# A nanobody on a bacterial restriction endonuclease: reading the interface edit by edit

Target, a bacterial restriction endonuclease (possibly one domain of it): MKKEWDKTQDWFWEGNIQEKIANYMEITEGFKVTEKANTESKKQGPDIKGEKDGKYRIVAIKGYPSDKYTANFPGGKKGEKKRTNPNTQARHWFSEALVEILLRKCSDPNIEIALGFPYFKVYENLVERITWLRSKVGISCYFVKEAGEVIYLHSD
Starting binder, a nanobody: QVQLQESGGGLVQAGGSLRLSCAASGNISNFYAVGWYRQAPGKERELVASINSGGITNYADSVKGRFTISRDNAKNTVYLQMNSLKPEDTAVYYCAAVVPLDSVSLPRATSTYTYWGQGTQVTVSS

Here is the predicted structure of the unmutated complex.
């Protein structure tokens, strides 16, 4: 029997991206992950906070917008295909993530900051366009591919 | 493709010991890291211990001093020696291996994939 669509089944759902990045930070980079946002509660930030050797890293994470509605809205019903281009929303989500980590860095210059996204062309292009900023500020990036690969992009 | 097979789980009394093994089909000296996660019913999966390619280990605070991760590259096997077991250690334990990939063309990038075993049950009775 065919199951109804649920956003958590999409590989690019923010929670799935967060899990892959947290695992990479823990096992590969040696961070202790001390905070993970609950992606279902709508609480502040889907951020990961990790600690390693007395330093913290904050990762601002966004998924990729579903091409289906996640709840009933005047413009559509849950599970129906959206009429709008998801890249428009993705660009907004990118901007929110970037501002978030920059403000965190301003408040505590000793933290490390990073971005995390599913590996979509729109996100790859935006990250590339801010290469100068990433180098000057020290912003790394995690990409997660559909098959589960994790790409860690160093800041310098 | 890497396959991971856990063994050594079982039922043990509190205060006892178990040794978990994770046999890999690939050459573990080429992995960035290998480690053990655990998941108790109703809880999130958590890292227990890891060892990287340079031999650096990390442990969850809850297991430090009681658990030791090691590896035998010749046998392509990673071990988790678990001593002074507590009922709170009851969980399914999963081996994980982080393997480098050559598919990245981006400058200053590291590309990886994580393989997981099927898990082995550890039950610690009081």
């Amino acid at each position: 029997m065919k199951k109804e669509w649920d956003k958590t089944q999409d590989w690019f759902w923010e929670g799935n991206i967060q899990e892959k990045i947290a695992n990479y930070m823990e096992i590969t980079e040696g961070f202790k992950v001390t905070e993970k946002a609950n992606t279902e509660s709508k609480k502040q930030g889907p951020d990961i906070k990790g600690e390693k050797d007395g330093k913290y890293r904050i990762v601002a994470i966004k998924g990729y917008p579903s091409d289906k509605y996640t709840a009933n809205f005047p413009g559509g019903k849950k599970g129906e295909k959206k009429r709008t281009n998801p890249n428009t929303q993705a660009r907004h989500w990118f901007s929110e993530a970037l501002v978030e980590i920059l403000l965190r860095k301003c408040s505590d210059p000793n933290i490390e900051i990073a971005l995390g996204f599913p590996y979509f062309k729109v996100y790859e292009n935006l990250v590339e366009r801010i290469t100068w900023l990433r180098s000057k500020v020290g912003i790394s990036c995690y990409f997660v591919k559909e098959a589960g690969e994790v790409i860690y992009l160093h800041s310098d | 493709q890497v396959q991971l097979q856990e063994s050594g789980g079982g039922l043990v009394q509190a205060g006892g010991s178990l040794r978990l093994s994770c046999a890999a089909s690939g050459n573990i000296s080429n992995f960035y890291a290998v480690g053990w996660y655990r998941q108790a019913p109703g809880k999130e999966r958590e890292l227990v211990a890891s060892i990287n390619s340079g031999g650096i280990t990390n442990y969850a605070d809850s297991v430090k001093g009681r658990f030791t991760i090691s590896r035998d590259n010749a046998k392509n096997t990673v071990y988790l020696q678990m001593n002074s077991l507590k009922p709170e250690d009851t969980a399914v334990y999963y081996c994980a291996a982080v393997v480098p990939l050559d598919s990245v063309s981006l400058p200053r990038a590291t590309s990886t994939y994580t393989y997981w075993g099927q898990g082995t049950q550890v039950t610690v009775s009081s």

Everything here, structures and binding outcomes alike, is computed; nothing has been measured. Residues are numbered sequentially along each chain.

## The site

Which surface does the binder cover? On the target, two neighbouring features: a helix carrying Asn23, Tyr24, Glu26, Ile27 and Thr28, and a strand running through Gly148, Glu149, Val150, Ile151 and Tyr152 towards His154. Lysines 32 and 36 lie close by.

On the binder, Tyr32 and Ala33 of CDR1 and Ser50 of CDR2 rest on the helix. Framework Tyr37 hydrogen-bonds there too, and framework Glu44 forms a salt bridge with target Lys36. The long CDR3 runs beside the target strand, and its residues Arg108, Thr110 and Thr112 pair with it backbone to backbone.

Each variant below changes one or two residues of the incumbent, the best design so far. Try to guess each outcome before reading on.

## CDR1, CDR2 and the end of CDR3

Would the Ala33Trp, Thr112Asn variant be a stronger or a weaker candidate for binding the target?

Result: Much weaker, by prediction, so the starting design remains the incumbent. There, Ala33 sits against target Ile27, while Thr112 touches Tyr24, pairs with the backbone of Val150 and adds a side-chain hydrogen bond to that same backbone. With both edits in place, the model settles on no trustworthy placement for either residue, so there are no new contacts to compare. Tryptophan is far larger than alanine and may not fit beside Ile27, but the two edits came together and the blame can't be divided.

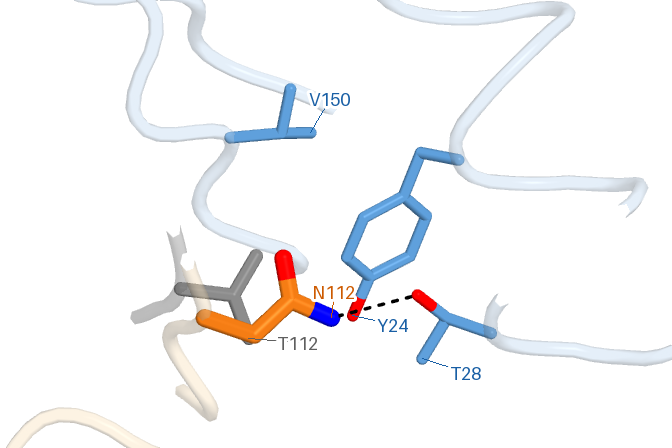
Close-up of Thr112Asn with target residues Tyr24, Thr28 and Val150; the old side chain is gray, the new one orange and the target's residues blue. Throughout, dashed lines are the polar contacts of just the one model drawn; the text goes by what most predictions agree on, which may be fewer bonds.

Now CDR2. Does Tyr59His help or hurt?

Result: Neither; predicted binding is about the same, and the incumbent stays. Tyr59 has no lasting contact with the target, and neither does His59. Elsewhere, Tyr37 loses its contact with Ile27. A residue that doesn't touch the target probably has little direct say in binding, which would fit this quiet result.

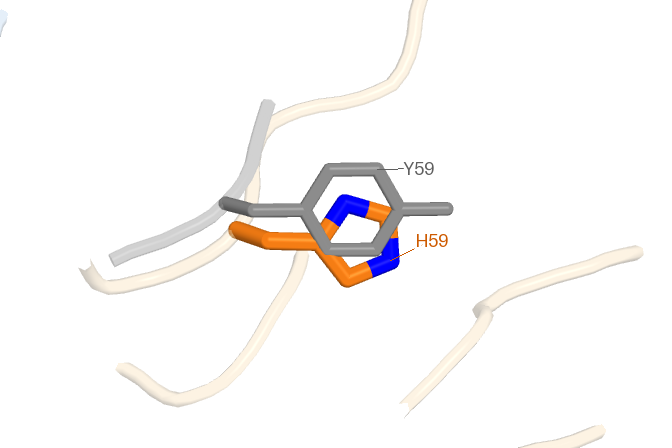
Close-up of Tyr59His, with no target residue close enough to be drawn.

Describe the change in predicted affinity resulting from Tyr113Leu, near the end of CDR3.

Result: Predicted affinity rises, and this variant becomes the incumbent. Tyr113 lies against target Gly148 and Glu149; Leu113 keeps only the Gly148 contact. Next door, Thr112 loses its side-chain hydrogen bond to the backbone of Val150, though its backbone pairing there survives. On paper that is a list of losses, so the contacts don't explain the gain.

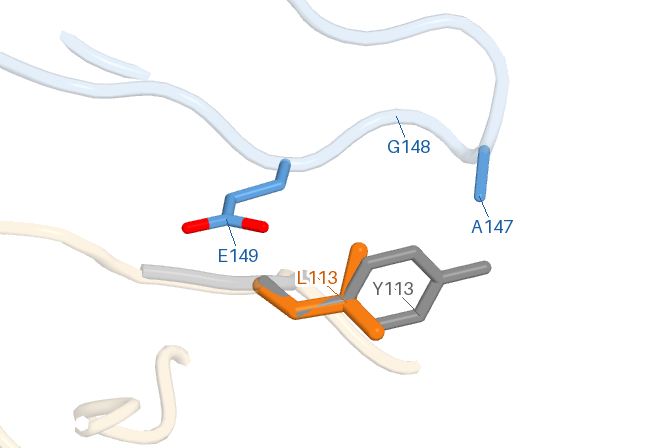
Close-up of Tyr113Leu with target residues Ala147, Gly148 and Glu149.

## The stretch of CDR3 that pairs with the strand

Tell me plainly whether Ala109Tyr with Thr110Ile helps or harms the binder's binding.

Result: Harms, and by a wide margin in the prediction; the incumbent is unchanged. Ala109 rests on target Leu153, and Tyr109 reaches both Leu153 and Ile151. Thr110 pairs with the backbone of Tyr152; Ile110 keeps that pairing and also touches the Tyr152 side chain. More contact, yet a much poorer outcome. Tyrosine's bulk in place of alanine may crowd the strand, but the contacts don't show this, and two edits were made at once.

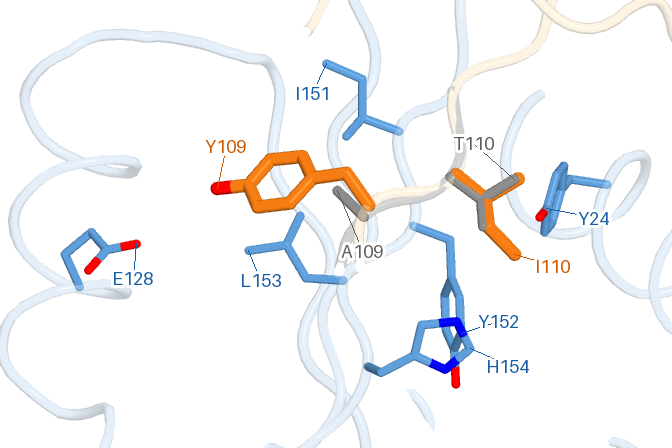
Close-up of Thr110Ile and Ala109Tyr with target residues Tyr24, Glu128, Ile151, Tyr152, Leu153 and His154.

Keep Thr110Ile in mind, because it returns with a different partner. Classify the effect of Leu106Met plus Thr110Ile on interface affinity: enhancing, neutral, or detrimental?

Result: Neutral, as predicted, and the incumbent holds. Leu106 only grazes target Tyr119, Glu124 and Leu153. Met106 settles more firmly against Tyr119, Phe143, Ile151 and Leu153. Ile110 keeps the backbone pairing with Tyr152 and gains contact with His154, while Ala109 loses its hold on Leu153. Leucine and methionine are both greasy and similar in size, which may be why the exchange changes so little. Evidently Ile110 can be tolerated, at least beside Met106.

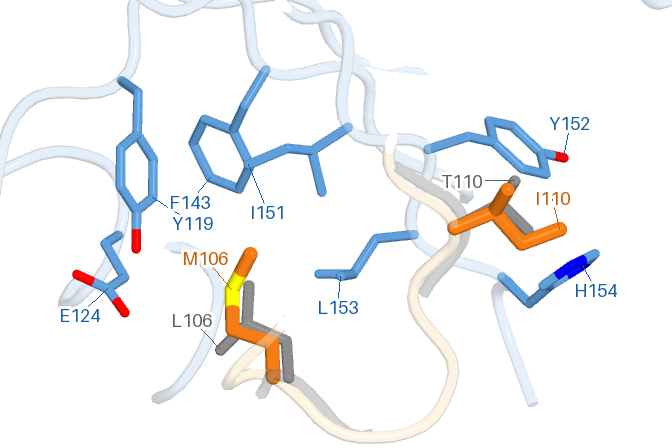
Close-up of Thr110Ile and Leu106Met with target residues Tyr119, Glu124, Phe143, Ile151, Tyr152, Leu153 and His154.

With respect to the target, would you kindly let me know whether the Thr112Trp variant is predicted to be an improvement on the incumbent?

Result: No, a large step backward in the prediction, and the incumbent stays. Thr112 touches Tyr24 and pairs with the backbone of Val150. Trp112 does both, and adds a hydrogen bond to Tyr24 and contact with Thr28. So why the drop? The contact list doesn't say. The likeliest suspect is sheer size: tryptophan may fit here only at a cost that a list of contacts can't register.

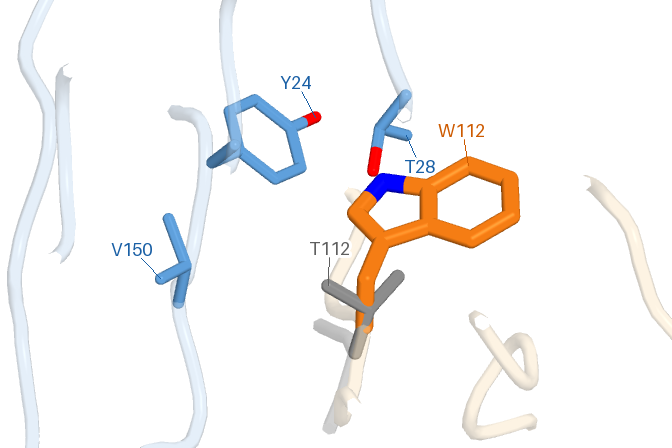
Close-up of Thr112Trp with target residues Tyr24, Thr28 and Val150.

## The polar side of CDR3

Would the Ser103Asn variant be a stronger or a weaker candidate for binding the target?

Result: Neither; it is predicted to be roughly equivalent, and the incumbent is kept. Ser103 hydrogen-bonds to target Glu149, and Asn103 has no lasting contact. Ser111 loses its own hydrogen bond to Glu149 as well. Against that, Arg108 gains a salt bridge with Asp156, which may offset the losses.

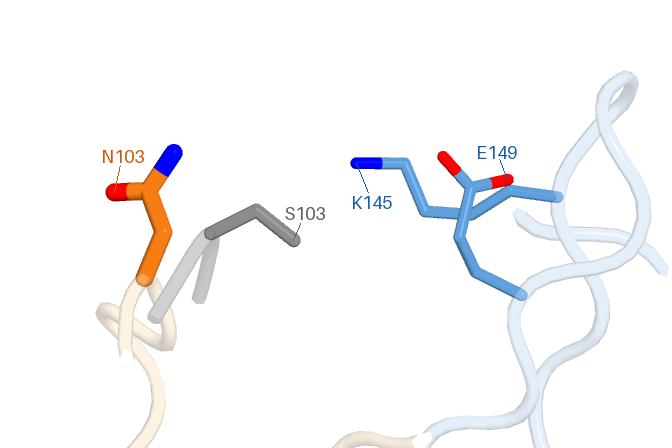
Close-up of Ser103Asn with target residues Lys145 and Glu149.

Does Ser111Glu help or hurt?

Result: Helps, the prediction says, and this variant becomes the incumbent. Ser111 hydrogen-bonds to Glu149. Glu111 instead forms a salt bridge with target Lys145 and rests against Ile151, though its negative charge now lies near that of Glu149. Val98 also loses its contact with Thr28. The attraction between opposite charges at Lys145 plausibly outweighs the repulsion from Glu149.

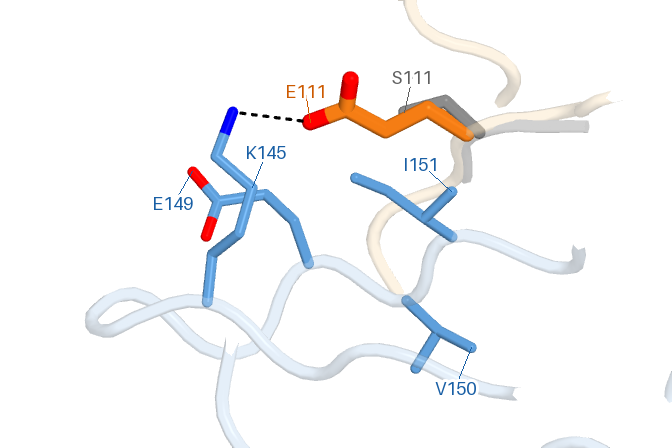
Close-up of Ser111Glu with target residues Lys145, Glu149, Val150 and Ile151.

## Behind the contact surface, and the arginine of CDR3

Describe the change in predicted affinity resulting from Val34Met in CDR1 together with Ser53Asn in CDR2.

Result: Predicted affinity rises, and the pair is carried forward in the new incumbent. Neither edited residue does much at the target directly: position 34 merely brushes Ile27 before and after, and position 53 has no lasting contact either way. The changes appear at their neighbours. Tyr37 gains a hydrogen bond to Asn23, and the Asn58 side chain gains hydrogen bonds to the backbones of Glu26 and Phe31, while Arg108 loses its contact with Asp156. The new hydrogen bonds may account for the gain, but which edit brings them can't be told.

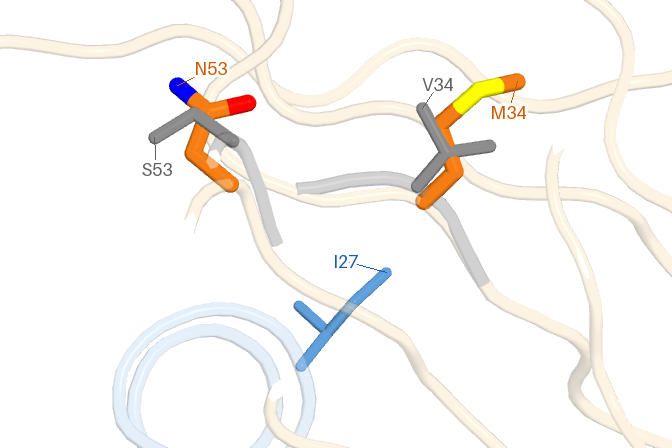
Close-up of Val34Met and Ser53Asn with target residue Ile27.

Tell me plainly whether Arg108Ile helps or harms the binder's binding.

Result: Harms, with a large predicted loss; the incumbent stands. Arg108 has only light contact with target Leu153, His154 and Asp156. Ile108 presses against all three and pairs with the backbone of His154. Meanwhile Leu106 loses Glu124 and Ala109 loses Leu153. The closer fit doesn't pay. One plausible reason is that isoleucine removes a positive charge from beside the negative Asp156.

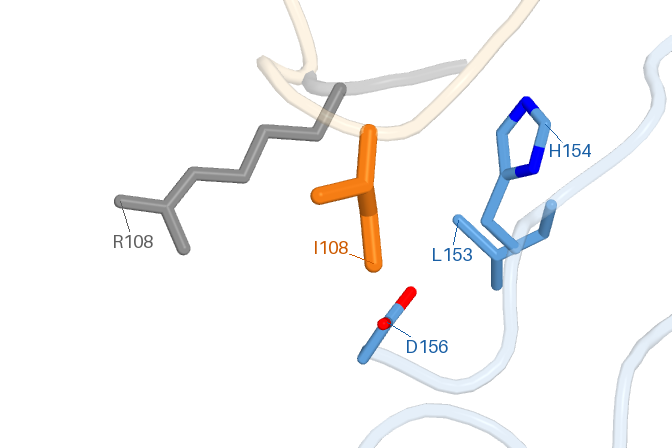
Close-up of Arg108Ile with target residues Leu153, His154 and Asp156.

## The helix side, and position 112 again

Classify the effect of Gly35Ile with Thr112Val on interface affinity: enhancing, neutral, or detrimental?

Result: Detrimental, and strongly so by prediction; no change of incumbent. Gly35 has no lasting contact, whereas Ile35 lies against Ile27. Val112 does just what Thr112 did, touching Tyr24 and pairing with Val150. Arg108 gains a backbone pairing with His154. The telling loss is at Tyr37, which gives up its hydrogen bonds to Asn23 and Glu26 and its contact with Asn23. That fits a weaker interface, though neither edit can be singled out.

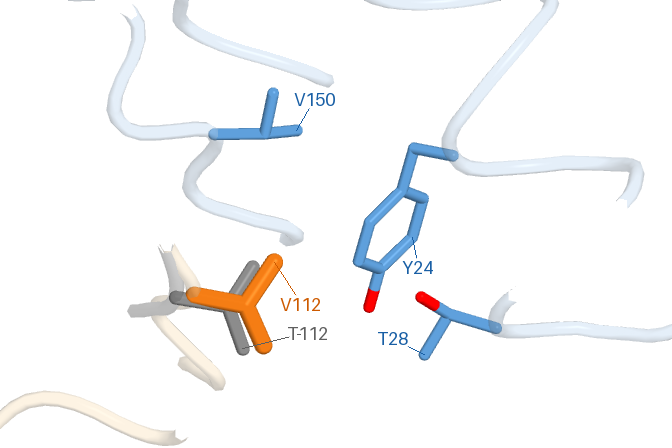
Close-up of Thr112Val with target residues Tyr24, Thr28 and Val150.

With respect to the target, would you kindly let me know whether the Thr112Ser variant is predicted to be an improvement on the incumbent?

Result: No, roughly equal, so the incumbent stays. Ser112 loses the contact with Tyr24 but keeps the backbone pairing with Val150. Around it, Arg108 gains pairing with His154 and contact with Asp156, and Glu111 touches Glu149; Tyr32 loses Thr28, Tyr37 its hydrogen bond to Asn23, and Leu106 its contact with Phe143. Serine is small and polar like threonine, which may be why the swap is tolerated.

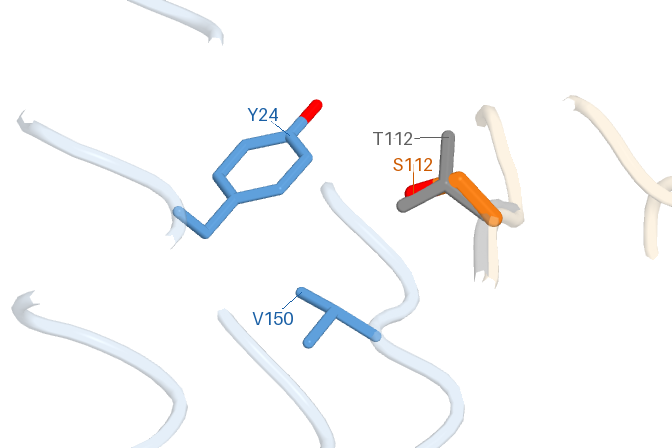
Close-up of Thr112Ser with target residues Tyr24 and Val150.

Back to CDR1. Would the Ala33Ser variant be a stronger or a weaker candidate for binding the target?

Result: Neither; the prediction has it about level, and the incumbent remains. Ala33 rests on Ile27, while the Ser33 side chain hydrogen-bonds to the backbone of Ile27 instead. Tyr37 loses its hydrogen bond to Asn23. Serine is barely larger than alanine, so it probably fits the same space.

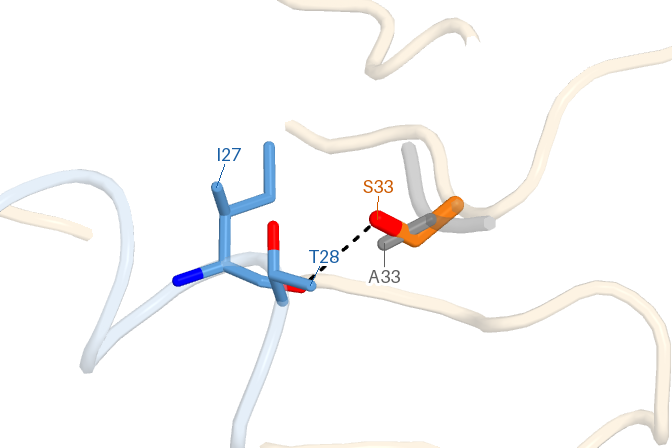
Close-up of Ala33Ser with target residues Ile27 and Thr28.

Same position, larger side chain: does Ala33Leu help or hurt?

Result: Hurts, and badly, according to the prediction; the incumbent is retained. Though greasier than alanine, Leu33 only skims Ile27. Tyr37 again loses both hydrogen bonds, to Asn23 and Glu26, and its contact with Asn23. New contacts appear from Arg45 to Asn23, Ser103 to Lys145 and Val104 to Ile151, without rescuing the result. Leucine is probably too bulky here.

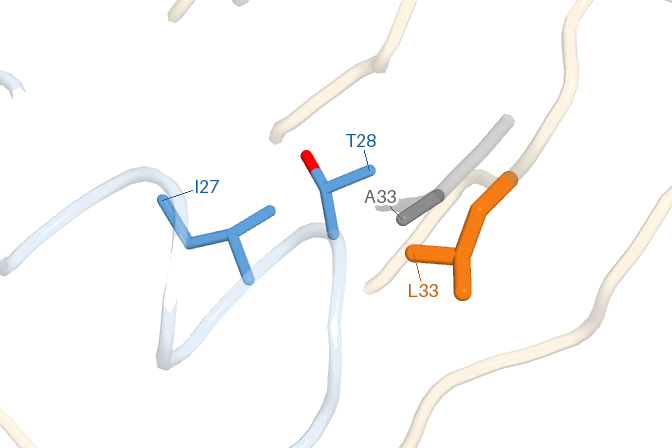
Close-up of Ala33Leu with target residues Ile27 and Thr28.

Describe the change in predicted affinity resulting from Tyr32Met.

Result: Predicted affinity holds steady, and the incumbent is unchanged. Tyr32 rests against Thr28, and so does Met32; Tyr37 loses its hydrogen bond to Asn23. Contact with Thr28 apparently doesn't need an aromatic ring.

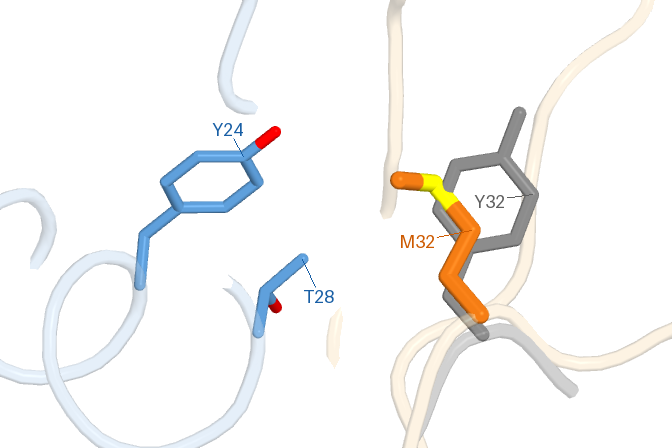
Close-up of Tyr32Met with target residues Tyr24 and Thr28.

## What this target wants from a binder

The overall best design carries Val34Met, Ser53Asn, Ser111Glu and Tyr113Leu, and is predicted to bind far better than the start.

Final binder: QVQLQESGGGLVQAGGSLRLSCAASGNISNFYAMGWYRQAPGKERELVASINNGGITNYADSVKGRFTISRDNAKNTVYLQMNSLKPEDTAVYYCAAVVPLDSVSLPRATETLTYWGQGTQVTVSS

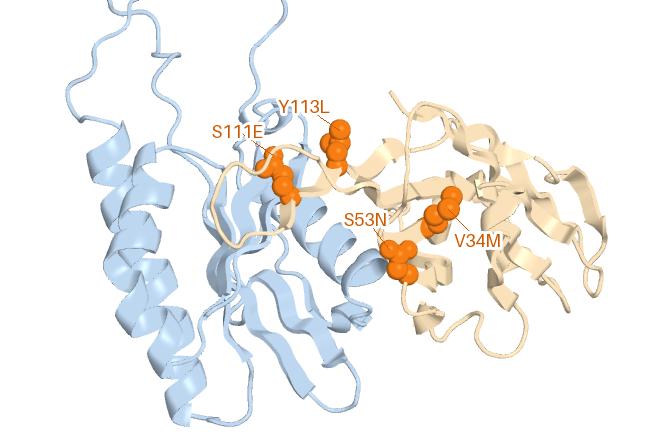
The whole final complex, with the target in pale blue, the binder in pale orange and the side chains that differ from the start as orange spheres.

What do the predictions favor? Against the helix, a small residue at 33: alanine or serine serves, leucine does not. Tyr37 deserves protection. Losing its Asn23 hydrogen bond alone accompanies neutral results, but both variants that strip it of Asn23 and Glu26 altogether fall far behind. Position 32 accepts tyrosine or methionine.

Along the strand, they favor backbone pairing at 110 and 112, with a small polar side chain at 112. Threonine and serine are level there and tryptophan is much worse; asparagine and valine were seen only in pairs, so they remain open. At 111, a negative charge suits Lys145. At 113, leucine is preferred to tyrosine, for reasons the contacts leave unclear. At 108, arginine is better kept than traded for isoleucine. Alanine at 109 looks safer than tyrosine, though that rests on a paired edit.

Above all, avoid bulk added merely to gain contact: several variants touch more of the target and are still predicted to bind much worse.